# Editing an antibody Fv against a putative Bacteroidota endonuclease

The surface this binder covers lies in the C-terminal part of a putative endonuclease from Bacteroidota, whose sequence here may represent a single domain. It is mostly helical, bordered by a strand and the chain's short tail, and it mixes hydrophobic side chains with charged ones.

Target sequence: MFTVYILFSKQLQKYYVGYSSKNAQDRLKEHLYNHKGFTAKAKDWNIIYKIEMNSKSEALMLERKIKKIGAKRFLNEIASR

Starting Fv: VH: QVQLQESGPGLVKPSETLSLTCTVSGFSIDITFLHWVRQAPGKGLEWLGVILGSILTRYNTPFTSRLTISVDTSKNQFSLKLSSVTAADTAVYYCARLRELALAHWGQGTLVTVSS VL: EIVLTQSPDFQSVTPKEKVTITCRASQSVDNNLHWYQQKPDQSPKLLIKHASELVSGIPSRFSGSGSGTDFTLTINSLEAEDAATYYCQQLGLSSSTFGQGTKLEIK

Backbone model:
């Protein structure tokens, strides 16, 4: 089981897109404790979208597509929250 | 304006493959979840499956061995193929678009009859 | 699989009356439950999304409530054009089920 997720930081007004073999909440905890990378720039990251996928290749393809078109545009097509 | 329109043969012989196309306009199909739903005469709605571009495809469990959903972004079309059909597959077939996590836009539907 | 059971299957109602249709899920669907209206020979039409959010252009006599497993669609003053079959749907991004439908007829 693989999860594609989108985080949002109100402080930064930025989205982060990732995938993981872990559930989205466990992965969020790792981002909040990480001192490196893009997500270390804030502590108010929240999960605003997640979807479970059956394979790693599907998760990677979806993650790449969301990154290419932009998380805000993708969310506007499928969700308003 | 958003439009979805189903097309394909109205009659299919038993054991053959049912093949339908949904032609869309007013939105990009490569970033939208697109669904197939069917309705047998006098019966309720039955969800068949979903596709997101060429990335994700999911089928309702009874159909996993017979159903293929695919997309052609250059033609703004997505398609349904259902193999080994029987009279039980006679239905109106709808395509629908996900917006704000609900099926907000539907095609008009096309009746497919499975008969000798 | 999540099973949605609607009640009643059929109801004959008088104009101006309040109508209540229920939908029960076999396990929690949070607020991922939507209501559709379907008239004969027409496509389903989205009425209520996320259990309680009225879709733009739908008359305010329609409302929805509930969360988790128990959901209700209400028509507060039935009009003749509301004669139709109503479906609830639980909808995830990779799977979905519909209720069996509730047919409303006008007396």

All structures and binding effects described here are computed, and none is a laboratory measurement. Binder residues carry H: for the heavy chain or L: for the light chain, and unprefixed residues belong to the target. Numbering is sequential along each chain and follows no antibody scheme. Each variant is made from the baseline, the best design so far. The first baseline is the starting Fv, which has no reliably predicted position on the target.

## Variant 1: H:Thr32 to Ile, H:Leu56 to Trp

Q: Would this variant be a stronger or a weaker candidate for binding?

A: Weaker, by prediction. The edits add hydrophobic bulk to CDR-H1 and CDR-H2, but neither design can be placed confidently on the target, so contacts cannot explain the loss. Both edits are dropped.

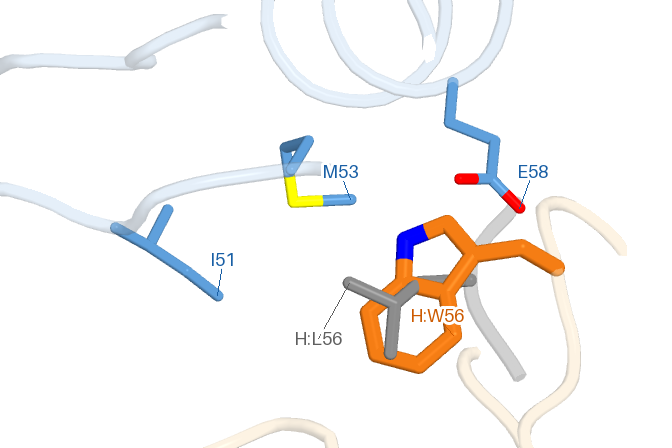
H:Leu56 to Trp is shown near Ile51, Met53 and Glu58, with the old side chain gray, the new one orange and target residues blue. Each close-up shows one of several predicted models, with close polar atoms joined by dashes; the text goes by what most predictions agree on, which may be fewer bonds.

## Variant 2: H:Glu100 to Gln, L:Leu93 to Ser

Q: Is binding preserved with these two edits?

A: Preserved and improved in the model, and a credible complex now emerges. In CDR-H3, H:Gln100 forms backbone-to-backbone hydrogen bonds with Ile78 and Ala79 and rests against Arg81. In CDR-L3, L:Ser93 touches Ile51 on the strand. Removing a charge may make the heavy-chain loop easier to bury, though either edit could be responsible. Both enter the baseline.

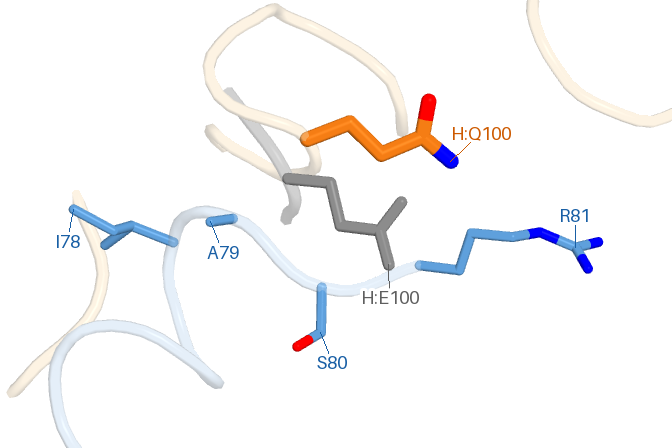
H:Glu100 to Gln is shown with Ile78, Ala79, Ser80 and Arg81.

## Variant 3: H:Ile31 to Asn, H:Leu56 to Arg

Q: What is the call on this pair: keep, cut, or indifferent?

A: Cut; predicted binding worsens sharply. In the baseline, H:Ile31 of CDR-H1 lies against Ile69 and Glu77, and H:Leu56 against Met53. With polar replacements, the binder has no dependable placement. Lost hydrophobic contact is a plausible cause, at either position or both.

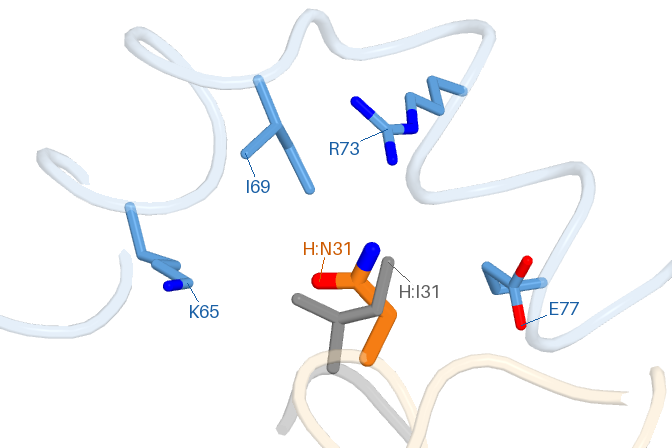
H:Ile31 to Asn is overlaid on the earlier design's pose, beside Lys65, Ile69, Arg73 and Glu77.

## Variant 4: H:Leu56 to Phe, H:Gln100 to Leu

Q: Does the Fv bind better with these edits?

A: Yes, it is predicted to. H:Phe56 keeps the Met53 contact and also reaches Ile51 and Glu58. H:Leu100 still bonds to the Ile78 backbone and touches Arg81, while its other backbone bond moves from Ala79 to Ser80. Such bonds need no polar side chain, which may be why leucine is accepted. Arg81 gains a hydrogen bond from the L:Ser56 backbone and loses contact with H:Arg99. Both edits carry forward, their separate contributions unknown.

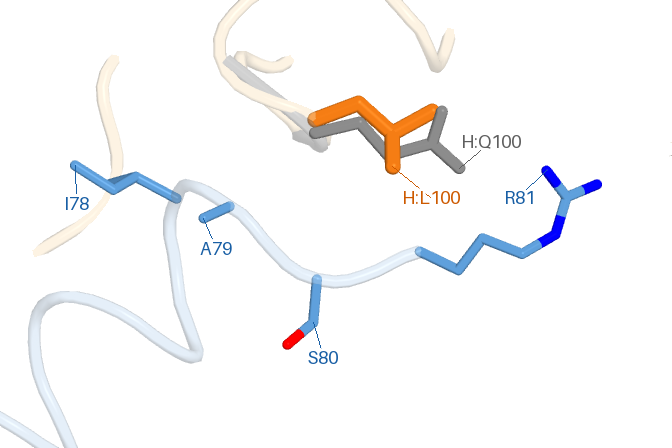
H:Gln100 to Leu appears beside target residues Ile78 through Arg81.

## Variant 5: H:Leu98 to Met

Q: Does H:Leu98 to Met tend to improve or spoil binding?

A: It spoils predicted binding badly. This CDR-H3 leucine sits against Ile78, and with methionine no convincing complex forms. Both are hydrophobic, so the branched shape of leucine probably fits better than a longer, more flexible chain. Leucine stays.

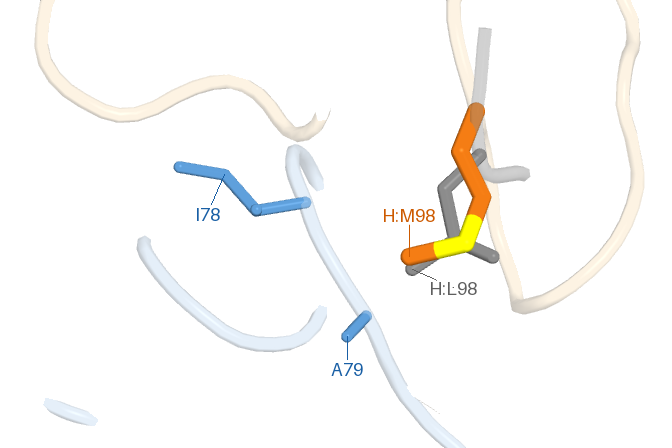
H:Leu98 to Met is shown with Ile78 and Ala79.

## Variant 6: H:Leu100 to Glu, H:Ala102 to Ser, L:Ser93 to Leu

Q: Do these three edits make the binder stickier?

A: No, far less sticky in the model. H:Glu100 keeps the Ile78 backbone bond and gains a bond to the Arg81 backbone, but loses the one to Ser80. L:Leu93 touches Tyr49 and Ile51, giving up serine's hydrogen bond to the Glu52 backbone. Neither residue at H:102 makes lasting contact. The lost bonds or the added charge may be the cost, and all three edits are discarded.

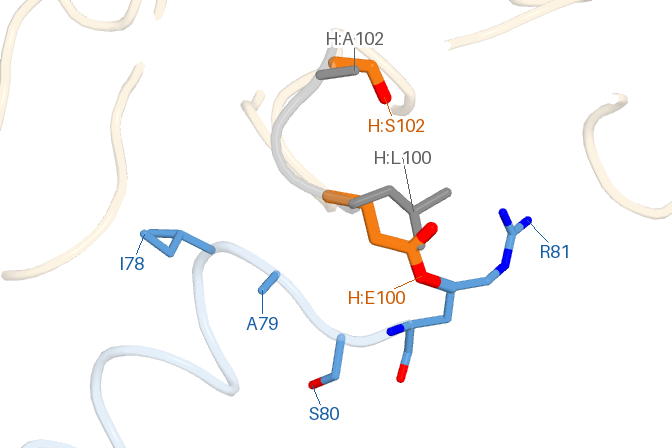
H:Leu100 to Glu and H:Ala102 to Ser appear with Ile78 through Arg81.

## Variant 7: H:Leu100 to Glu, L:Ser93 to Ile

Q: Would this pair make a stronger or a weaker candidate?

A: Much weaker, the prediction suggests. The baseline holds the tail through H:Leu100 and the strand through L:Ser93, whereas this variant cannot be placed reliably. Glutamate combined with a hydrophobic residue at L:93 thus fares poorly even with H:Ala102 intact. The baseline stands.

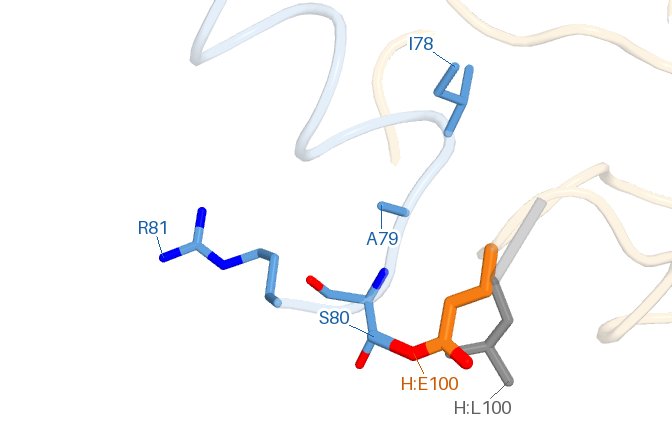
H:Leu100 to Glu is shown beside Ile78 through Arg81.

## Variant 8: H:Ser28 to Asp, H:Gly53 to Leu, H:Leu100 to Gln

Q: Is binding preserved through these three edits?

A: Yes, and it is expected to improve. Neither H:Ser28 in CDR-H1 nor H:Gly53 in CDR-H2 has a steady partner in the baseline. Now H:Asp28 forms a salt bridge with Arg73, and H:Leu53 nestles against Lys65, Ile69 and Phe74. H:Gln100 retains the Ile78 backbone bond but merely touches Ser80.

Pairing a charge and covering a hydrophobic patch are both plausible gains, though this variant cannot separate them. All three edits join the baseline.

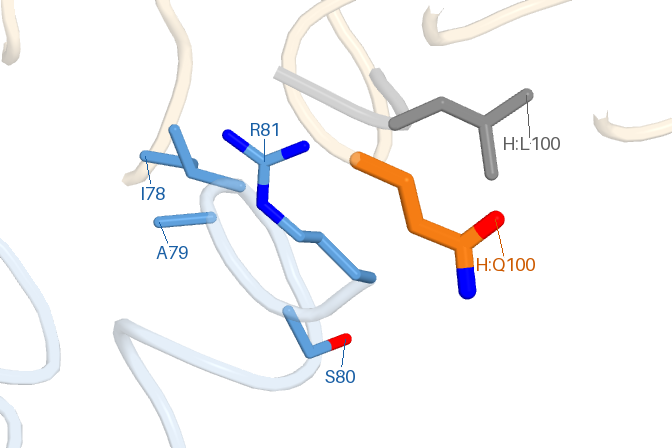
H:Leu100 to Gln appears with Ile78 through Arg81.

## Variant 9: H:Leu53 to Trp

Q: Does the Fv bind better with H:Leu53 to Trp?

A: No, computed binding is far worse. Tryptophan keeps Lys65 but loses Ile69 and Phe74, while nearby H:Phe56 leaves Glu58, Met61 and Leu62. The large ring seems unable to fit where leucine does, disturbing the rest of the loop. The edit is dropped.

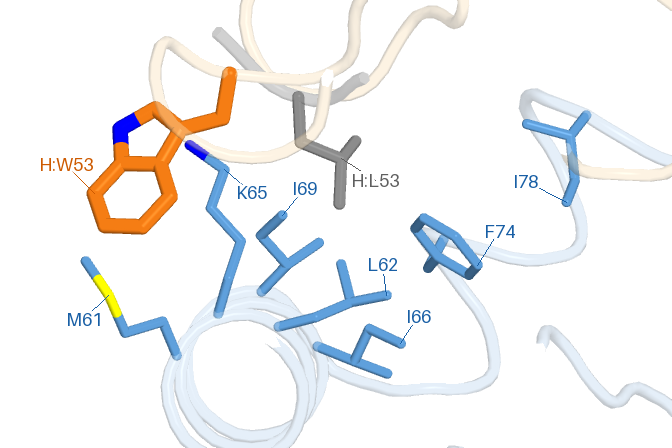
H:Leu53 to Trp is shown among target residues including Leu62, Lys65, Ile69 and Phe74.

## Variant 10: H:Leu53 to Glu, H:Arg58 to Ile, H:Gln100 to Tyr

Q: Do these edits tend to improve binding or spoil it?

A: They are predicted to spoil it severely. H:Glu53 gains a salt bridge with Lys65 but abandons Ile69 and Phe74. In the same loop, H:Ile58 offers no steady contact in place of arginine's salt bridge to target Glu58. H:Tyr100 preserves the Ile78 backbone bond and adds contact with Arg81. The new charge pair apparently cannot repay the combined losses, and none of the edits is kept.

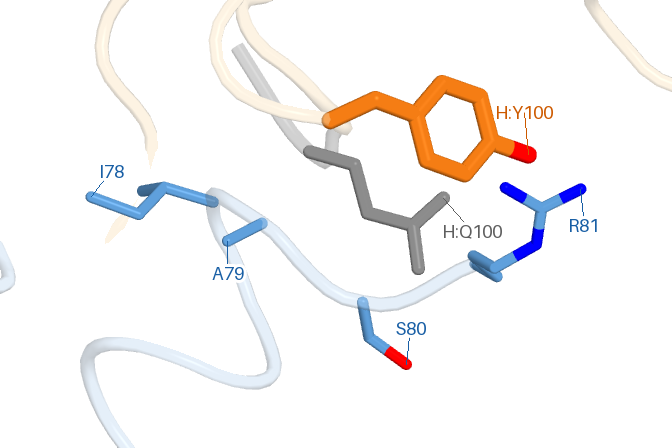
H:Gln100 to Tyr is shown beside Ile78 through Arg81.

## Variant 11: H:Phe33 to Trp, H:Phe56 to Ile

Q: Does this pair make the binder stickier?

A: No, less sticky by prediction. In CDR-H1, H:Trp33 keeps Ile78 but trades Phe74 for Ile51. H:Ile56 touches only Glu58, where phenylalanine also covers Met53, Met61 and Leu62. Either change in packing could account for the decline, and the baseline is unchanged.

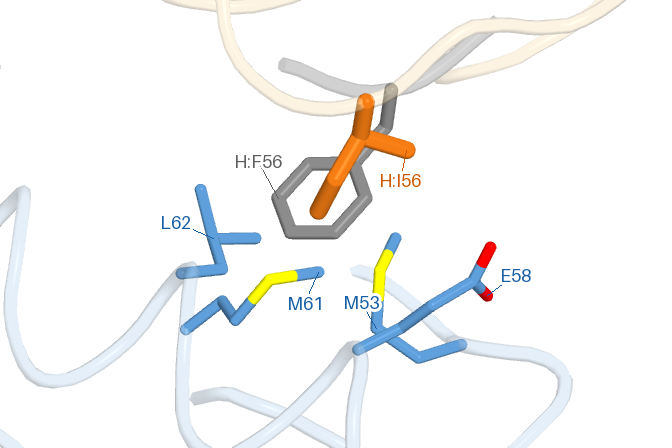
H:Phe56 to Ile appears with Met53, Glu58, Met61 and Leu62.

## Variant 12: H:Phe56 to Thr

Q: Would H:Phe56 to Thr give a stronger or a weaker candidate?

A: Neither; the model finds it about equivalent. Threonine replaces the ring's broad packing with a hydrogen bond to Glu58. Meanwhile H:Leu53 reaches Leu62 and bonds to Lys65 through its backbone, and H:Ile55 reaches Met61. These gains may offset the missing ring. With no advantage, the edit is not adopted.

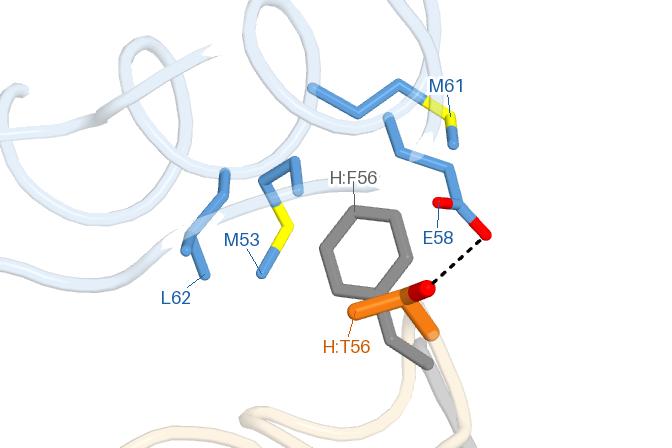
H:Phe56 to Thr is shown with Met53, Glu58, Met61 and Leu62.

## Variant 13: H:Phe56 to Leu

Q: What is the call on H:Phe56 to Leu: keep, cut, or indifferent?

A: Keep; predicted binding improves. Leucine holds Glu58 and Met61 while releasing Met53 and Leu62. However, H:Leu53 gains Leu62, and H:Ile55 gains both Met61 and Leu62. A medium-sized side chain may let its neighbours settle onto the helix while still covering Met61 itself. The starting residue therefore returns to the baseline, now in a loop containing H:Leu53.

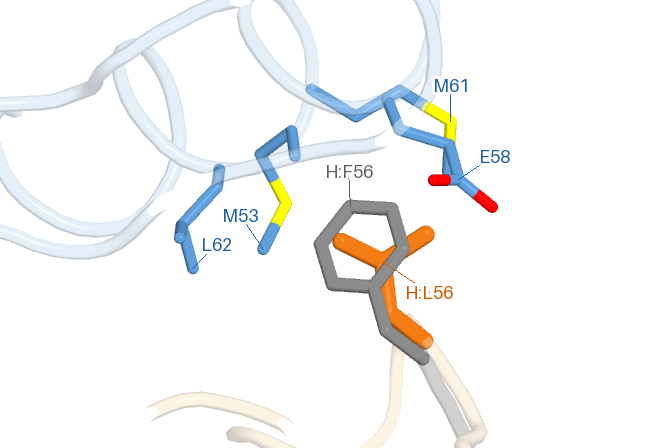
H:Phe56 to Leu appears beside Met53, Glu58, Met61 and Leu62.

## Variant 14: H:Ile31 to Gln, H:Arg99 to His, L:Ser93 to Met

Q: Does the Fv bind better with this trio?

A: No, modelled binding is much worse. H:Ile31 presses against Ile69, Arg73 and Glu77, whereas glutamine only grazes the target. H:Arg99 in CDR-H3 bonds to the backbone of Asn76 and Glu77, whereas the shorter histidine just brushes Glu77. L:Met93 meets Tyr49 instead of Ile51. The binder shifts and loses the H:Asp28 salt bridge, so no single edit can be blamed. All are rejected.

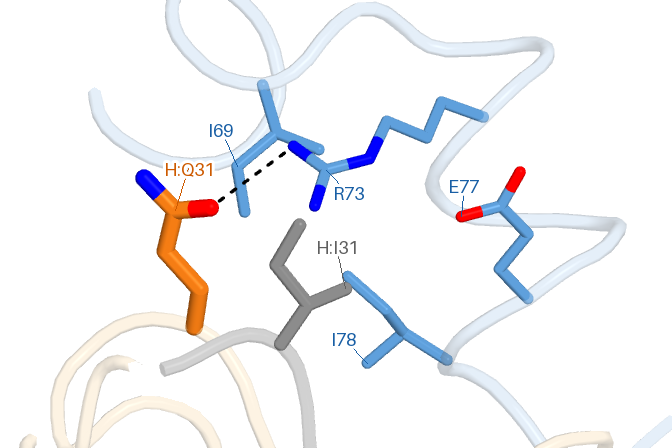
H:Ile31 to Gln is shown with Ile69, Arg73, Glu77 and Ile78.

## Variant 15: H:Leu53 to Gln

Q: Does H:Leu53 to Gln tend to improve or spoil binding?

A: It spoils computed binding by a wide margin. Leucine contacts Leu62, Lys65, Ile69 and Phe74, while glutamine scarcely reaches Lys65. The two are similar in size, which suggests that this patch needs a nonpolar partner. Leucine remains.

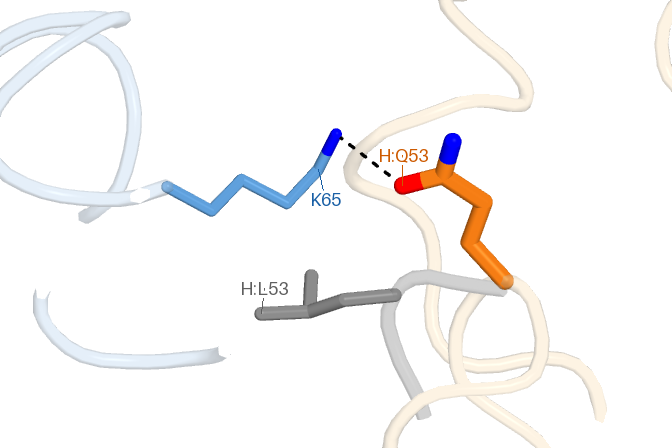
H:Leu53 to Gln appears near Lys65, with the old binder overlaid on the new pose.

## Variant 16: H:Leu53 to Gly, H:Gln100 to Glu

Q: Do these two edits make the binder stickier?

A: No, it is predicted to be far less sticky. Glycine loses all of leucine's contacts, and H:Leu56 slips from Glu58 and Met61 to Met53. H:Glu100 keeps the Ile78 backbone bond and touches Arg81 instead of Ser80. Uncovering the hydrophobic patch is a likely cause, though glutamate may contribute. Neither edit is kept.

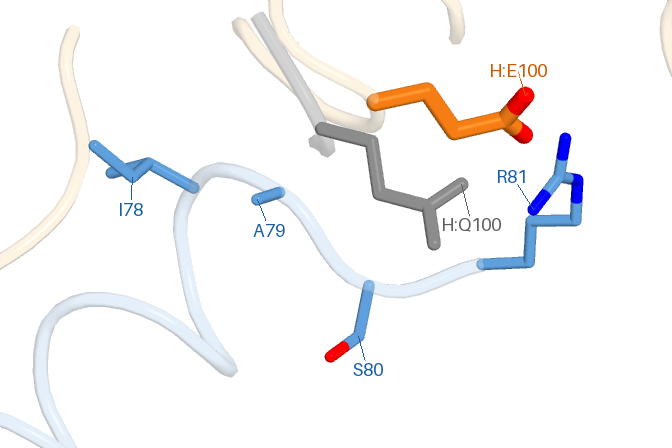
H:Gln100 to Glu is shown with Ile78 through Arg81.

## The final design and what the target wants

The best design is variant 13, predicted to bind far better than the start, with moderate confidence in its interface. Its net edits are H:Ser28 to Asp, H:Gly53 to Leu, H:Glu100 to Gln and L:Leu93 to Ser.

Final Fv: VH: QVQLQESGPGLVKPSETLSLTCTVSGFDIDITFLHWVRQAPGKGLEWLGVILLSILTRYNTPFTSRLTISVDTSKNQFSLKLSSVTAADTAVYYCARLRQLALAHWGQGTLVTVSS VL: EIVLTQSPDFQSVTPKEKVTITCRASQSVDNNLHWYQQKPDQSPKLLIKHASELVSGIPSRFSGSGSGTDFTLTINSLEAEDAATYYCQQLGSSSSTFGQGTKLEIK

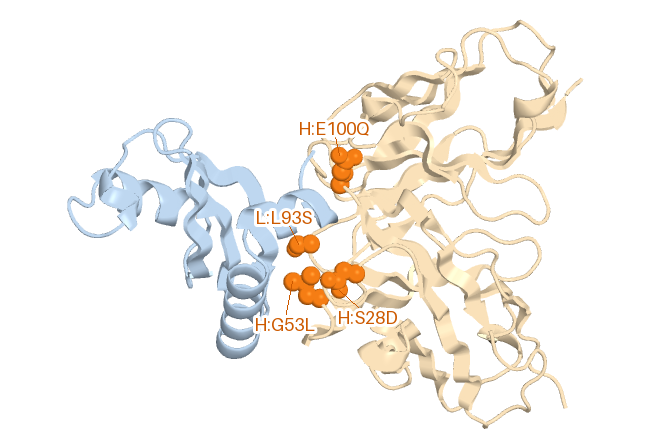
The whole final complex shows the target in pale blue and the binder in pale orange, with side chains that differ from the start as orange spheres.

The predictions favor medium-sized, branched hydrophobic side chains against the helices. The clearest cases are H:Leu53, on the patch formed by Leu62, Lys65, Ile69 and Phe74, and H:Leu98, on Ile78. H:Ile31, H:Phe33 and H:Ile55 extend this surface. H:56 is more tolerant, with leucine preferred to phenylalanine or threonine.

Around that core, the modelled interface pairs opposite charges: H:Asp28 with Arg73, H:Asp30 with Lys65, H:Arg58 with Glu58, H:Arg97 with Glu77 and L:Glu53 with Arg81. None of these is tested alone. H:Arg99 bonds to the target's backbone, and H:Gln100 and H:Leu101 pair their own backbones with that of Ile78. The favored designs carry uncharged glutamine or leucine at H:100 and a small serine at L:93.

The predictions argue most directly against tryptophan or glutamine at H:53 and methionine at H:98. On the weaker evidence of combined edits, they also disfavor glycine or glutamate at H:53, polar residues at H:31, glutamate at H:100 and larger hydrophobic residues at L:93.